# Designing a minibinder for a WxL domain

The target is a WxL domain-containing protein from Cyanophyceae.

Target sequence: MKLHLAFVSALVLGATAAFTPAAFAGTTATVPISGTVASTLNISATATAGASTLNLTSGEKIVKVADLAIDTNNSTGYTLTVSSGNLANPDSATPISYQVKVVDGTATAPASGDFTVASGTDLTDGTSVANGAGTNGKSLYIKYTPAALQDPGNYTGTINLSVADNS

Starting binder: SEEKEEVKKEMREAMEEFEEEMQEVQEEAQSGEGSSKENARKMRKVNKRRNERLDEYFKRLKALQ

Predicted structure:
């Protein structure tokens, strides 16, 4: 009778030599089945018209700068990170700082007091997707307060967005 | 001043290099290379270095006023 090892077993200890590294089914059998679902995770950002036409007159402004769409097939959701920096004018030693906030795409604009994360500091928005699959709409806002006296010139900045699976 | 213009030029070149580096991170993420967590860490790291370089630039401009 040919001996076939159906699968590789753990090591057999010498004091328990009655144990074998191979298992051999008598009146029962198993059929392993398997498949793979590839991970999907995507973000897109659509800048608003306001993002490129920021009002830099003095006084506080709260502006939506992007609509975000995040797609995932993970039931545990994702973490969105917003990495930003001040609005820079190469002809001024004084940049314009701002604060960042992400809200649900159906939510109303944040109030002034809702902003807690300044430009240059990462905002990590740990967002859980209750159903795991589908598109999550978010809105990205900034709050900034240009001074009464601002150096003339162009003030520009970049907001970088990344998503990572929660695990 | 000549010194001020040289500092501005150095900053423009540095910002161009950071833009290229960020583009490489984005292309790597788009190709599916690395985990999503690794790609996010790379992006945060590039952004942090860019902000630090800008802070250095503003300090130099202030010193030249």
């Amino acid at each position: 009778m040919k001996l076939h090892l159906a699968f590789v077993s753990a090591l057999v200890l010498g004091a328990t030599a009655a144990f074998t590294p191979a298992a051999f089914a008598g009146t029962t059998a198993t059929v392993p089945i398997s498949g793979t679902v590839a991970s999907t995770l995507n973000i897109s950002a659509t800048a608003t018209a306001g993002a490129s036409t920021l009002n830099l007159t003095s006084g506080e402004k709260i502006v939506k700068v992007a609509d975000l769409a995040i797609d995932t097939n993970n039931s545990t959701g994702y973490t969105l990170t917003v990495s930003s920096g001040n609005l820079a004018n190469p002809d001024s030693a004084t940049p314009i700082s701002y604060q960042v906030k992400v809200v649900d795409g159906t939510a109303t604009a944040p109030a002034s007091g809702d902003f807690t994360v300044a430009s240059g500091t990462d905002l990590t928005d740990g967002t859980s997707v209750a159903n795991g699959a589908g598109t999550n709409g978010k809105s990205l806002y900034i709050k900034y307060t240009p001074a009464a006296l601002q150096d003339p010139g162009n003030y520009t900045g970049t907001i970088n967005l990344s998503v990572a699976d929660n695990s | 001043s000549e010194e001020k213009e040289e500092v501005k030029k150095e900053m423009r070149e540095a910002m161009e290099e950071f833009e290229e580096e960020m583009q490489e991170v984005q292309e790597e993420a788009q190709s599916g290379e690395g985990s999503s967590k690794e790609n996010a860490r790379k992006m945060r790291k590039v952004n942090k270095r860019r902000n630090e370089r800008l802070d250095e630039y503003f300090k130099r401009l202030k010193a030249l006023q």

All structures and binding outcomes here are computational predictions, and none has been measured in an assay.

## The middle of helix 2

Problem: What does E19D+M43F+R44V do to the starting binder?

Solution: It is expected to reduce affinity. On helix 2, M43 lies against the target's N160, L161 and S162, whereas the rigid F43 reaches only S162. V44 still touches the target's D122 but gives up arginine's salt bridge to it and its contact with T81. Position 19, on helix 1, has no lasting contact either way. The starting binder remains the best design so far.

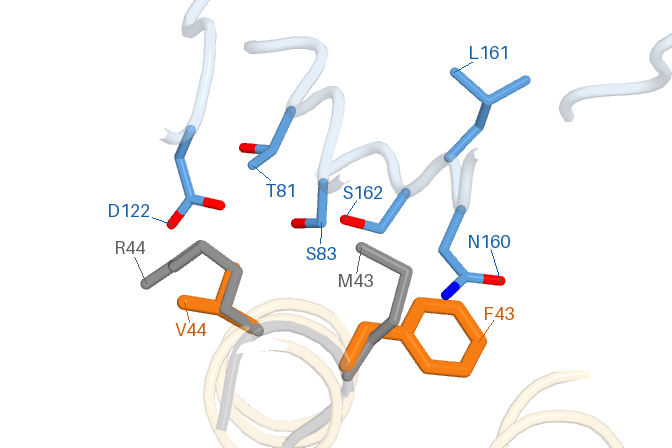
M43F+R44V near the target's T81, D122, N160 and S162, with old side chains gray, new ones orange and target residues blue. The close-ups each come from a single predicted structure, whose polar contacts are dashed; the text counts only contacts that most of the models share.

Problem: How does K37Y+R44Y compare with the starting binder?

Solution: This variant is predicted to be very harmful, and it has no reliable bound structure. It replaces K37, which hydrogen-bonds to the target's S167, and R44, which pairs with the target's D122. Trading flexible, positive side chains for bulky rings may disturb either site.

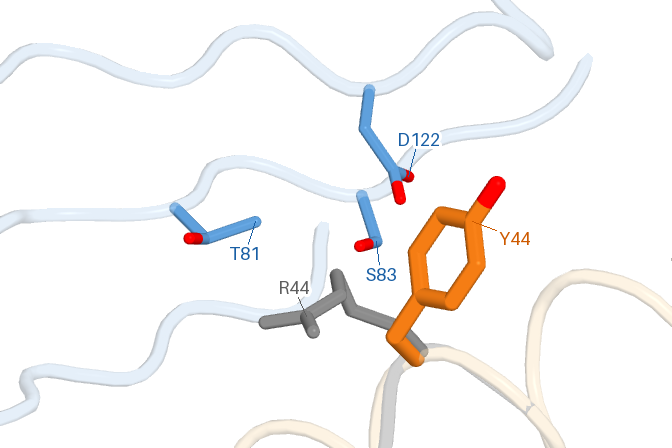
R44Y, overlaid on the earlier design's pose, near the target's T81, S83 and D122.

Problem: What happens with M43V+R44V?

Solution: The pair is expected to enhance affinity and becomes the best design so far. V43 keeps only the contact with the target's S162, and V44 just grazes T81, S83 and D122. Elsewhere, the binder's K8 now rests against the target's P90 and D91, and M11 against P90, while Y57 leaves P90. Compact side chains may let the helices settle differently. The contrast with E19D+M43F+R44V suggests that valine suits position 43 better than phenylalanine, although E19D also differs.

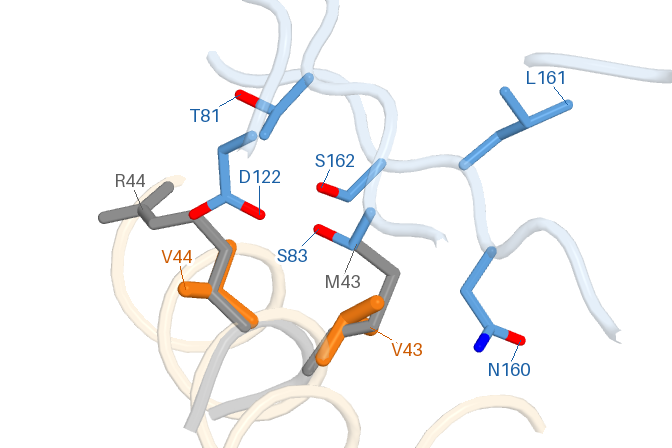
M43V+R44V beside the target's T81, S83, D122, N160 and S162.

## Contacts along both helices

Problem: With both valines carried forward, what does K37V+A40L+F58L do?

Solution: Affinity is expected to fall sharply, and no convincing complex emerges. Before mutation, K37 and A40 lightly touch the target around A164, while F58, farther along helix 2, covers its A88, A93 and P95. Leucine could be too large at 40 or a poor substitute for the ring at 58, but the effects cannot be separated.

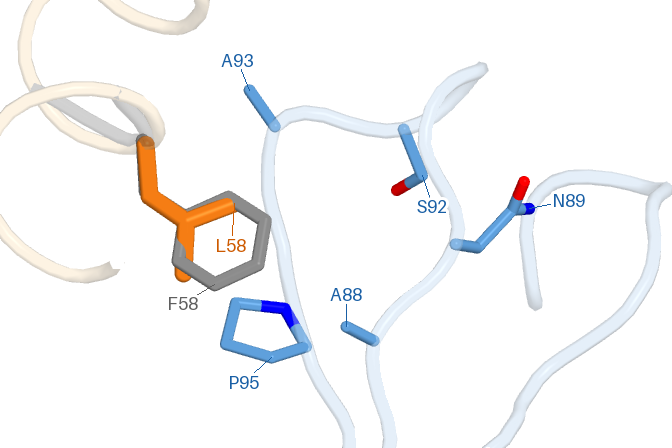
F58L, overlaid on the earlier design's pose, near the target's A88, A93 and P95.

Problem: How does K8H+M22Y+V44R fare against the best design so far?

Solution: It is predicted to be severely harmful, leaving the binder's placement uncertain. On helix 1, K8 forms a salt bridge with the target's D91, which a mostly neutral histidine is unlikely to keep. M22 lies against the target's N160, where tyrosine may fit poorly. V44R restores a residue that the starting binder accommodates, so the helix 1 mutations are the likelier causes.

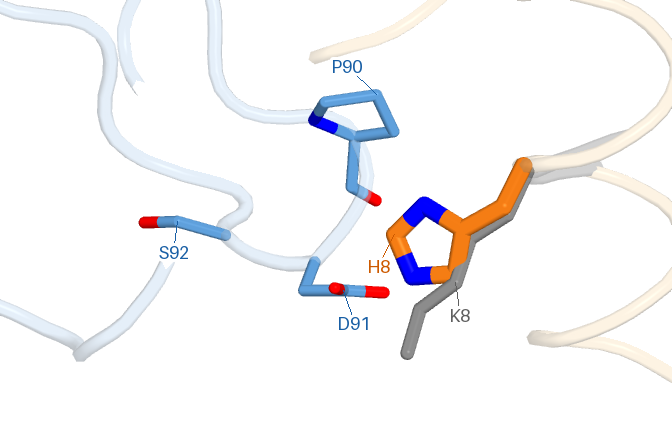
K8H, overlaid on the earlier design's pose, near the target's P90, D91 and S92.

Problem: What is the effect of Q26H+Y57L?

Solution: The variant is predicted to be helpful, and both mutations are kept. Q26, on helix 1, only brushes the target's N160, and H26 has no lasting contact in this model. Neither Y57 nor L57, on helix 2, holds on to the target, and the binder's K8 even loses its salt bridge with the target's D91. The contacts do not explain the gain.

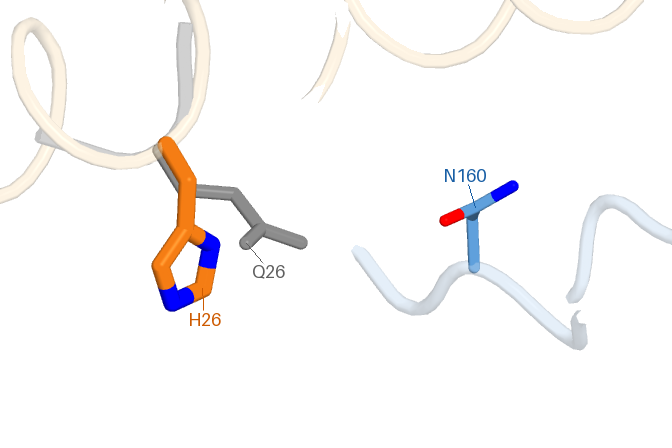
Q26H beside the target's N160.

Problem: What follows from adding M11I+E19D+K59A?

Solution: This combination is expected to enhance affinity and becomes the best design so far. On helix 1, I11 takes over methionine's hydrophobic contact with the target's P90, and D19 just reaches T158. Position 59, on helix 2, has no steady partner before or after. The binder's F58 gains the target's N89 and Q65 gains A93, although N47 loses its hydrogen bond to N160. A closer fit along the target's loop may be responsible, but no single mutation can take the credit.

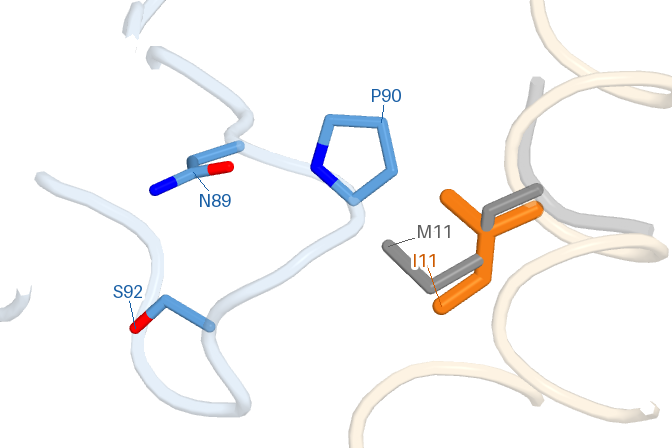
M11I beside the target's N89, P90 and S92.

## Around the target's D122 and D91

Problem: How does V44T+N51A change this design?

Solution: Affinity is expected to drop. T44 keeps valine's contact with the target's D122 and adds T81. Farther along helix 2, however, N51 hydrogen-bonds to the backbone of the target's S84, while A51 cannot and merely skims G120. Losing that bond is a plausible cause, since an exposed backbone offers polar groups that a methyl side chain cannot satisfy.

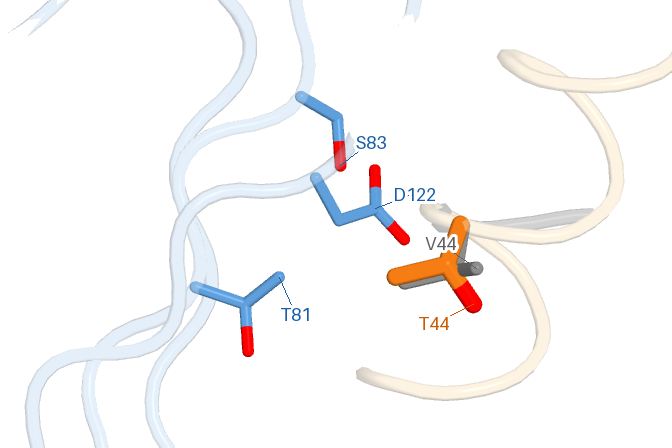
V44T near the target's T81, S83 and D122.

Problem: What does K8L+R50D do?

Solution: It is predicted to be highly harmful, with no dependable binding arrangement. K8 lies against the target's acidic D91, an unpromising neighbor for leucine. R50, on helix 2, only grazes the target's T158, but aspartate reverses its charge. Both mutations make the binder more negative, which may be unfavorable near the target's aspartates.

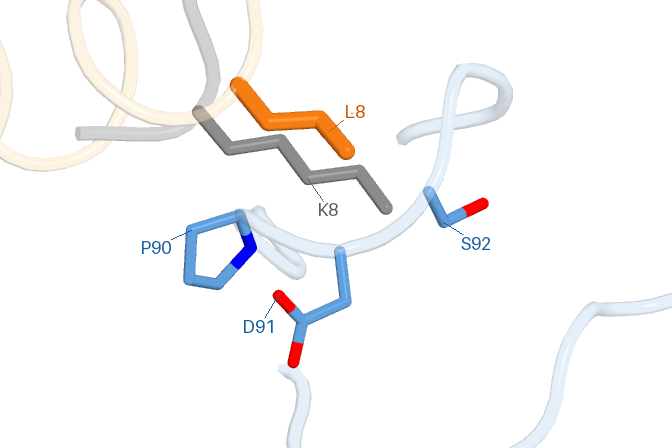
K8L near the target's P90, D91 and S92.

Problem: What is the outcome of K8R+V44Y?

Solution: The pair is expected to reduce affinity. R8 preserves the positive charge but rests on the target's P90 instead of D91. Y44 contacts the target's D122 as valine does, so its extra bulk brings no new partner. Either the shifted contact or the large ring could account for the loss.

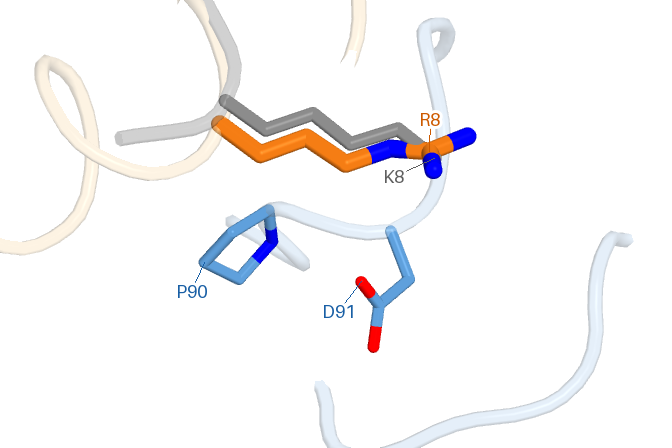
K8R beside the target's P90 and D91.

## The target's N160–S167 stretch and A93 loop

Problem: How does K37E+R50L compare with the best design so far?

Solution: A large loss of affinity is expected. K37 hydrogen-bonds to the backbone of the target's S167, whereas E37 only brushes A164. Glutamate cannot donate that bond and brings negative charge near the target's D165. L50 also drops arginine's faint contact with the target's T158, so both positions may contribute.

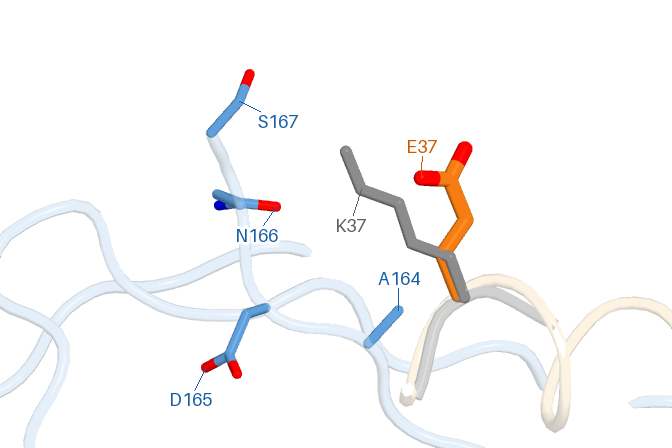
K37E near the target's A164, D165, N166 and S167.

Problem: What happens with H26L+V43H+Q65Y?

Solution: Together they are predicted to be very harmful. In the best design so far, H26 now hydrogen-bonds to the target's N160, and L26 loses touch with it. H43 still meets the target's S162, and Y65, at the binder's tip, still meets A93. The missing bond may matter, as may a ring at 43, echoing M43F.

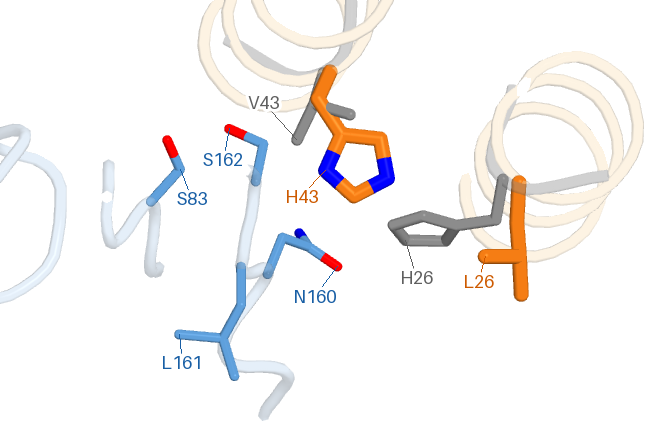
V43H+H26L near the target's S83, N160, L161 and S162.

Problem: What does M22H+F58W do?

Solution: It is expected to reduce affinity. H22 keeps methionine's contact with the target's N160 and adds a hydrogen bond. W58 retains the target's A88, A93 and P95 and exchanges N89 for N86, but the binder's K62 and Q65 both come away from A93. The larger ring may lift this end of helix 2, though M22H could share the blame.

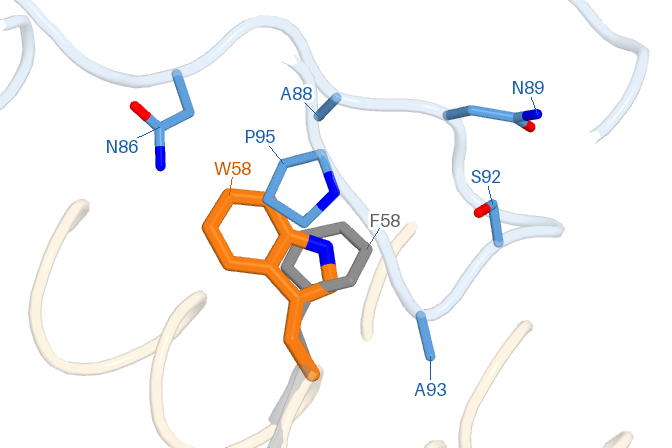
F58W among the target's N86, A88, N89, A93 and P95.

Problem: What is the effect of A40V+R50K?

Solution: The variant is predicted to be harmless but no better, so it is not kept. V40 turns alanine's light touch on the target's S162, V163 and A164 into firmer packing. K50 grazes the target's T158 just as arginine does and retains the charge that R50D and R50L remove. Closer packing evidently need not raise predicted affinity.

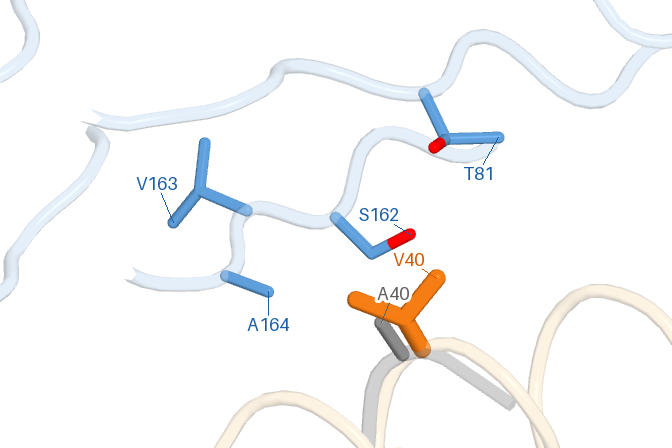
A40V beside the target's T81, S162, V163 and A164.

## Around the target's S83

Problem: How does S31A+V44R fare?

Solution: Affinity is expected to stay about the same, and the best design so far stands. Position 31, on helix 1, makes no lasting contact with either side chain. R44 replaces valine's simple contact with the target's D122 with a salt bridge and also reaches T81. The bridge appears optional, perhaps because ordering a long, hydrated side chain offsets its benefit.

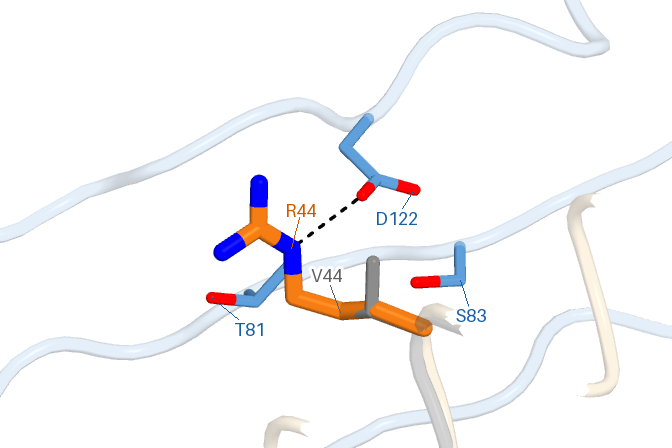
V44R near the target's T81, S83 and D122.

Problem: What does I11Y+N47L do?

Solution: It is predicted to be strongly harmful, and the binder finds no well-defined position. I11 sits against the target's P90, where tyrosine may be too bulky. N47, on helix 2, lies against the target's S83 and hydrogen-bonds to the backbone of S84, a bond that leucine's side chain cannot form. Either mutation could be responsible.

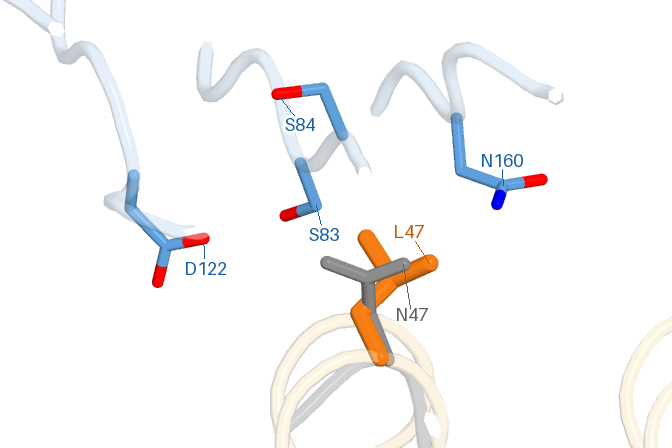
N47L, overlaid on the earlier design's pose, near the target's S83, S84, D122 and N160.

## What this target wants from a binder

The best design overall carries M11I+E19D+Q26H+M43V+R44V+Y57L+K59A. It is expected to enhance affinity greatly over the starting binder, and its interface is modelled with confidence.

Final binder: SEEKEEVKKEIREAMEEFDEEMQEVHEEAQSGEGSSKENARKVVKVNKRRNERLDELFARLKALQ

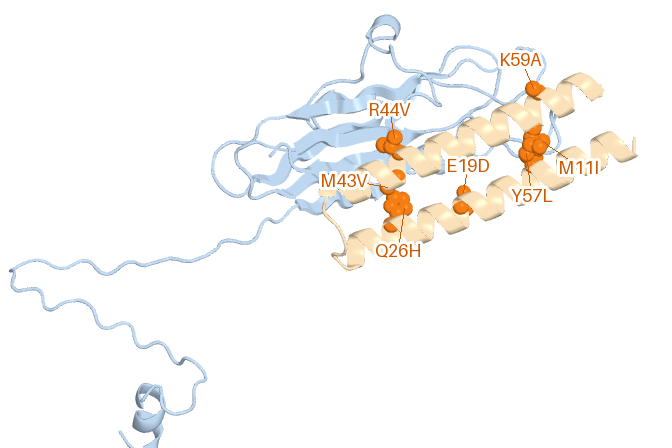
The whole final complex, with the target pale blue, the binder pale orange and side chains that differ from the start as orange spheres.

Because the mutations come in groups, preferences at single positions are inferences. At the target's A88–P95 loop, the predictions favor nonpolar packing: the binder's I11 on P90, M15 on A88 and F58 across A88, N89, A93 and P95, with L61, K62 and Q65 against A93. The binder's K8 and R12 place positive charge beside the target's D91, with R12 forming the salt bridge.

Along the target's strands and tail, they favor hydrogen bonding: the binder's N47 and N51 to the backbone of S84, H26 to N160 alongside the packing of M22, and S36 and K37 to the backbones of D165 and S167. Compact valine suits binder position 43, against the target's S162. Position 44 accepts valine or arginine, 40 alanine or valine, and 50 arginine or lysine.

The predictions argue against rings at binder positions 11, 22, 43 and 44, against replacing K8, K37 or F58, and against removing the charge at 50 or the hydrogen-bonding groups at 26, 47 and 51.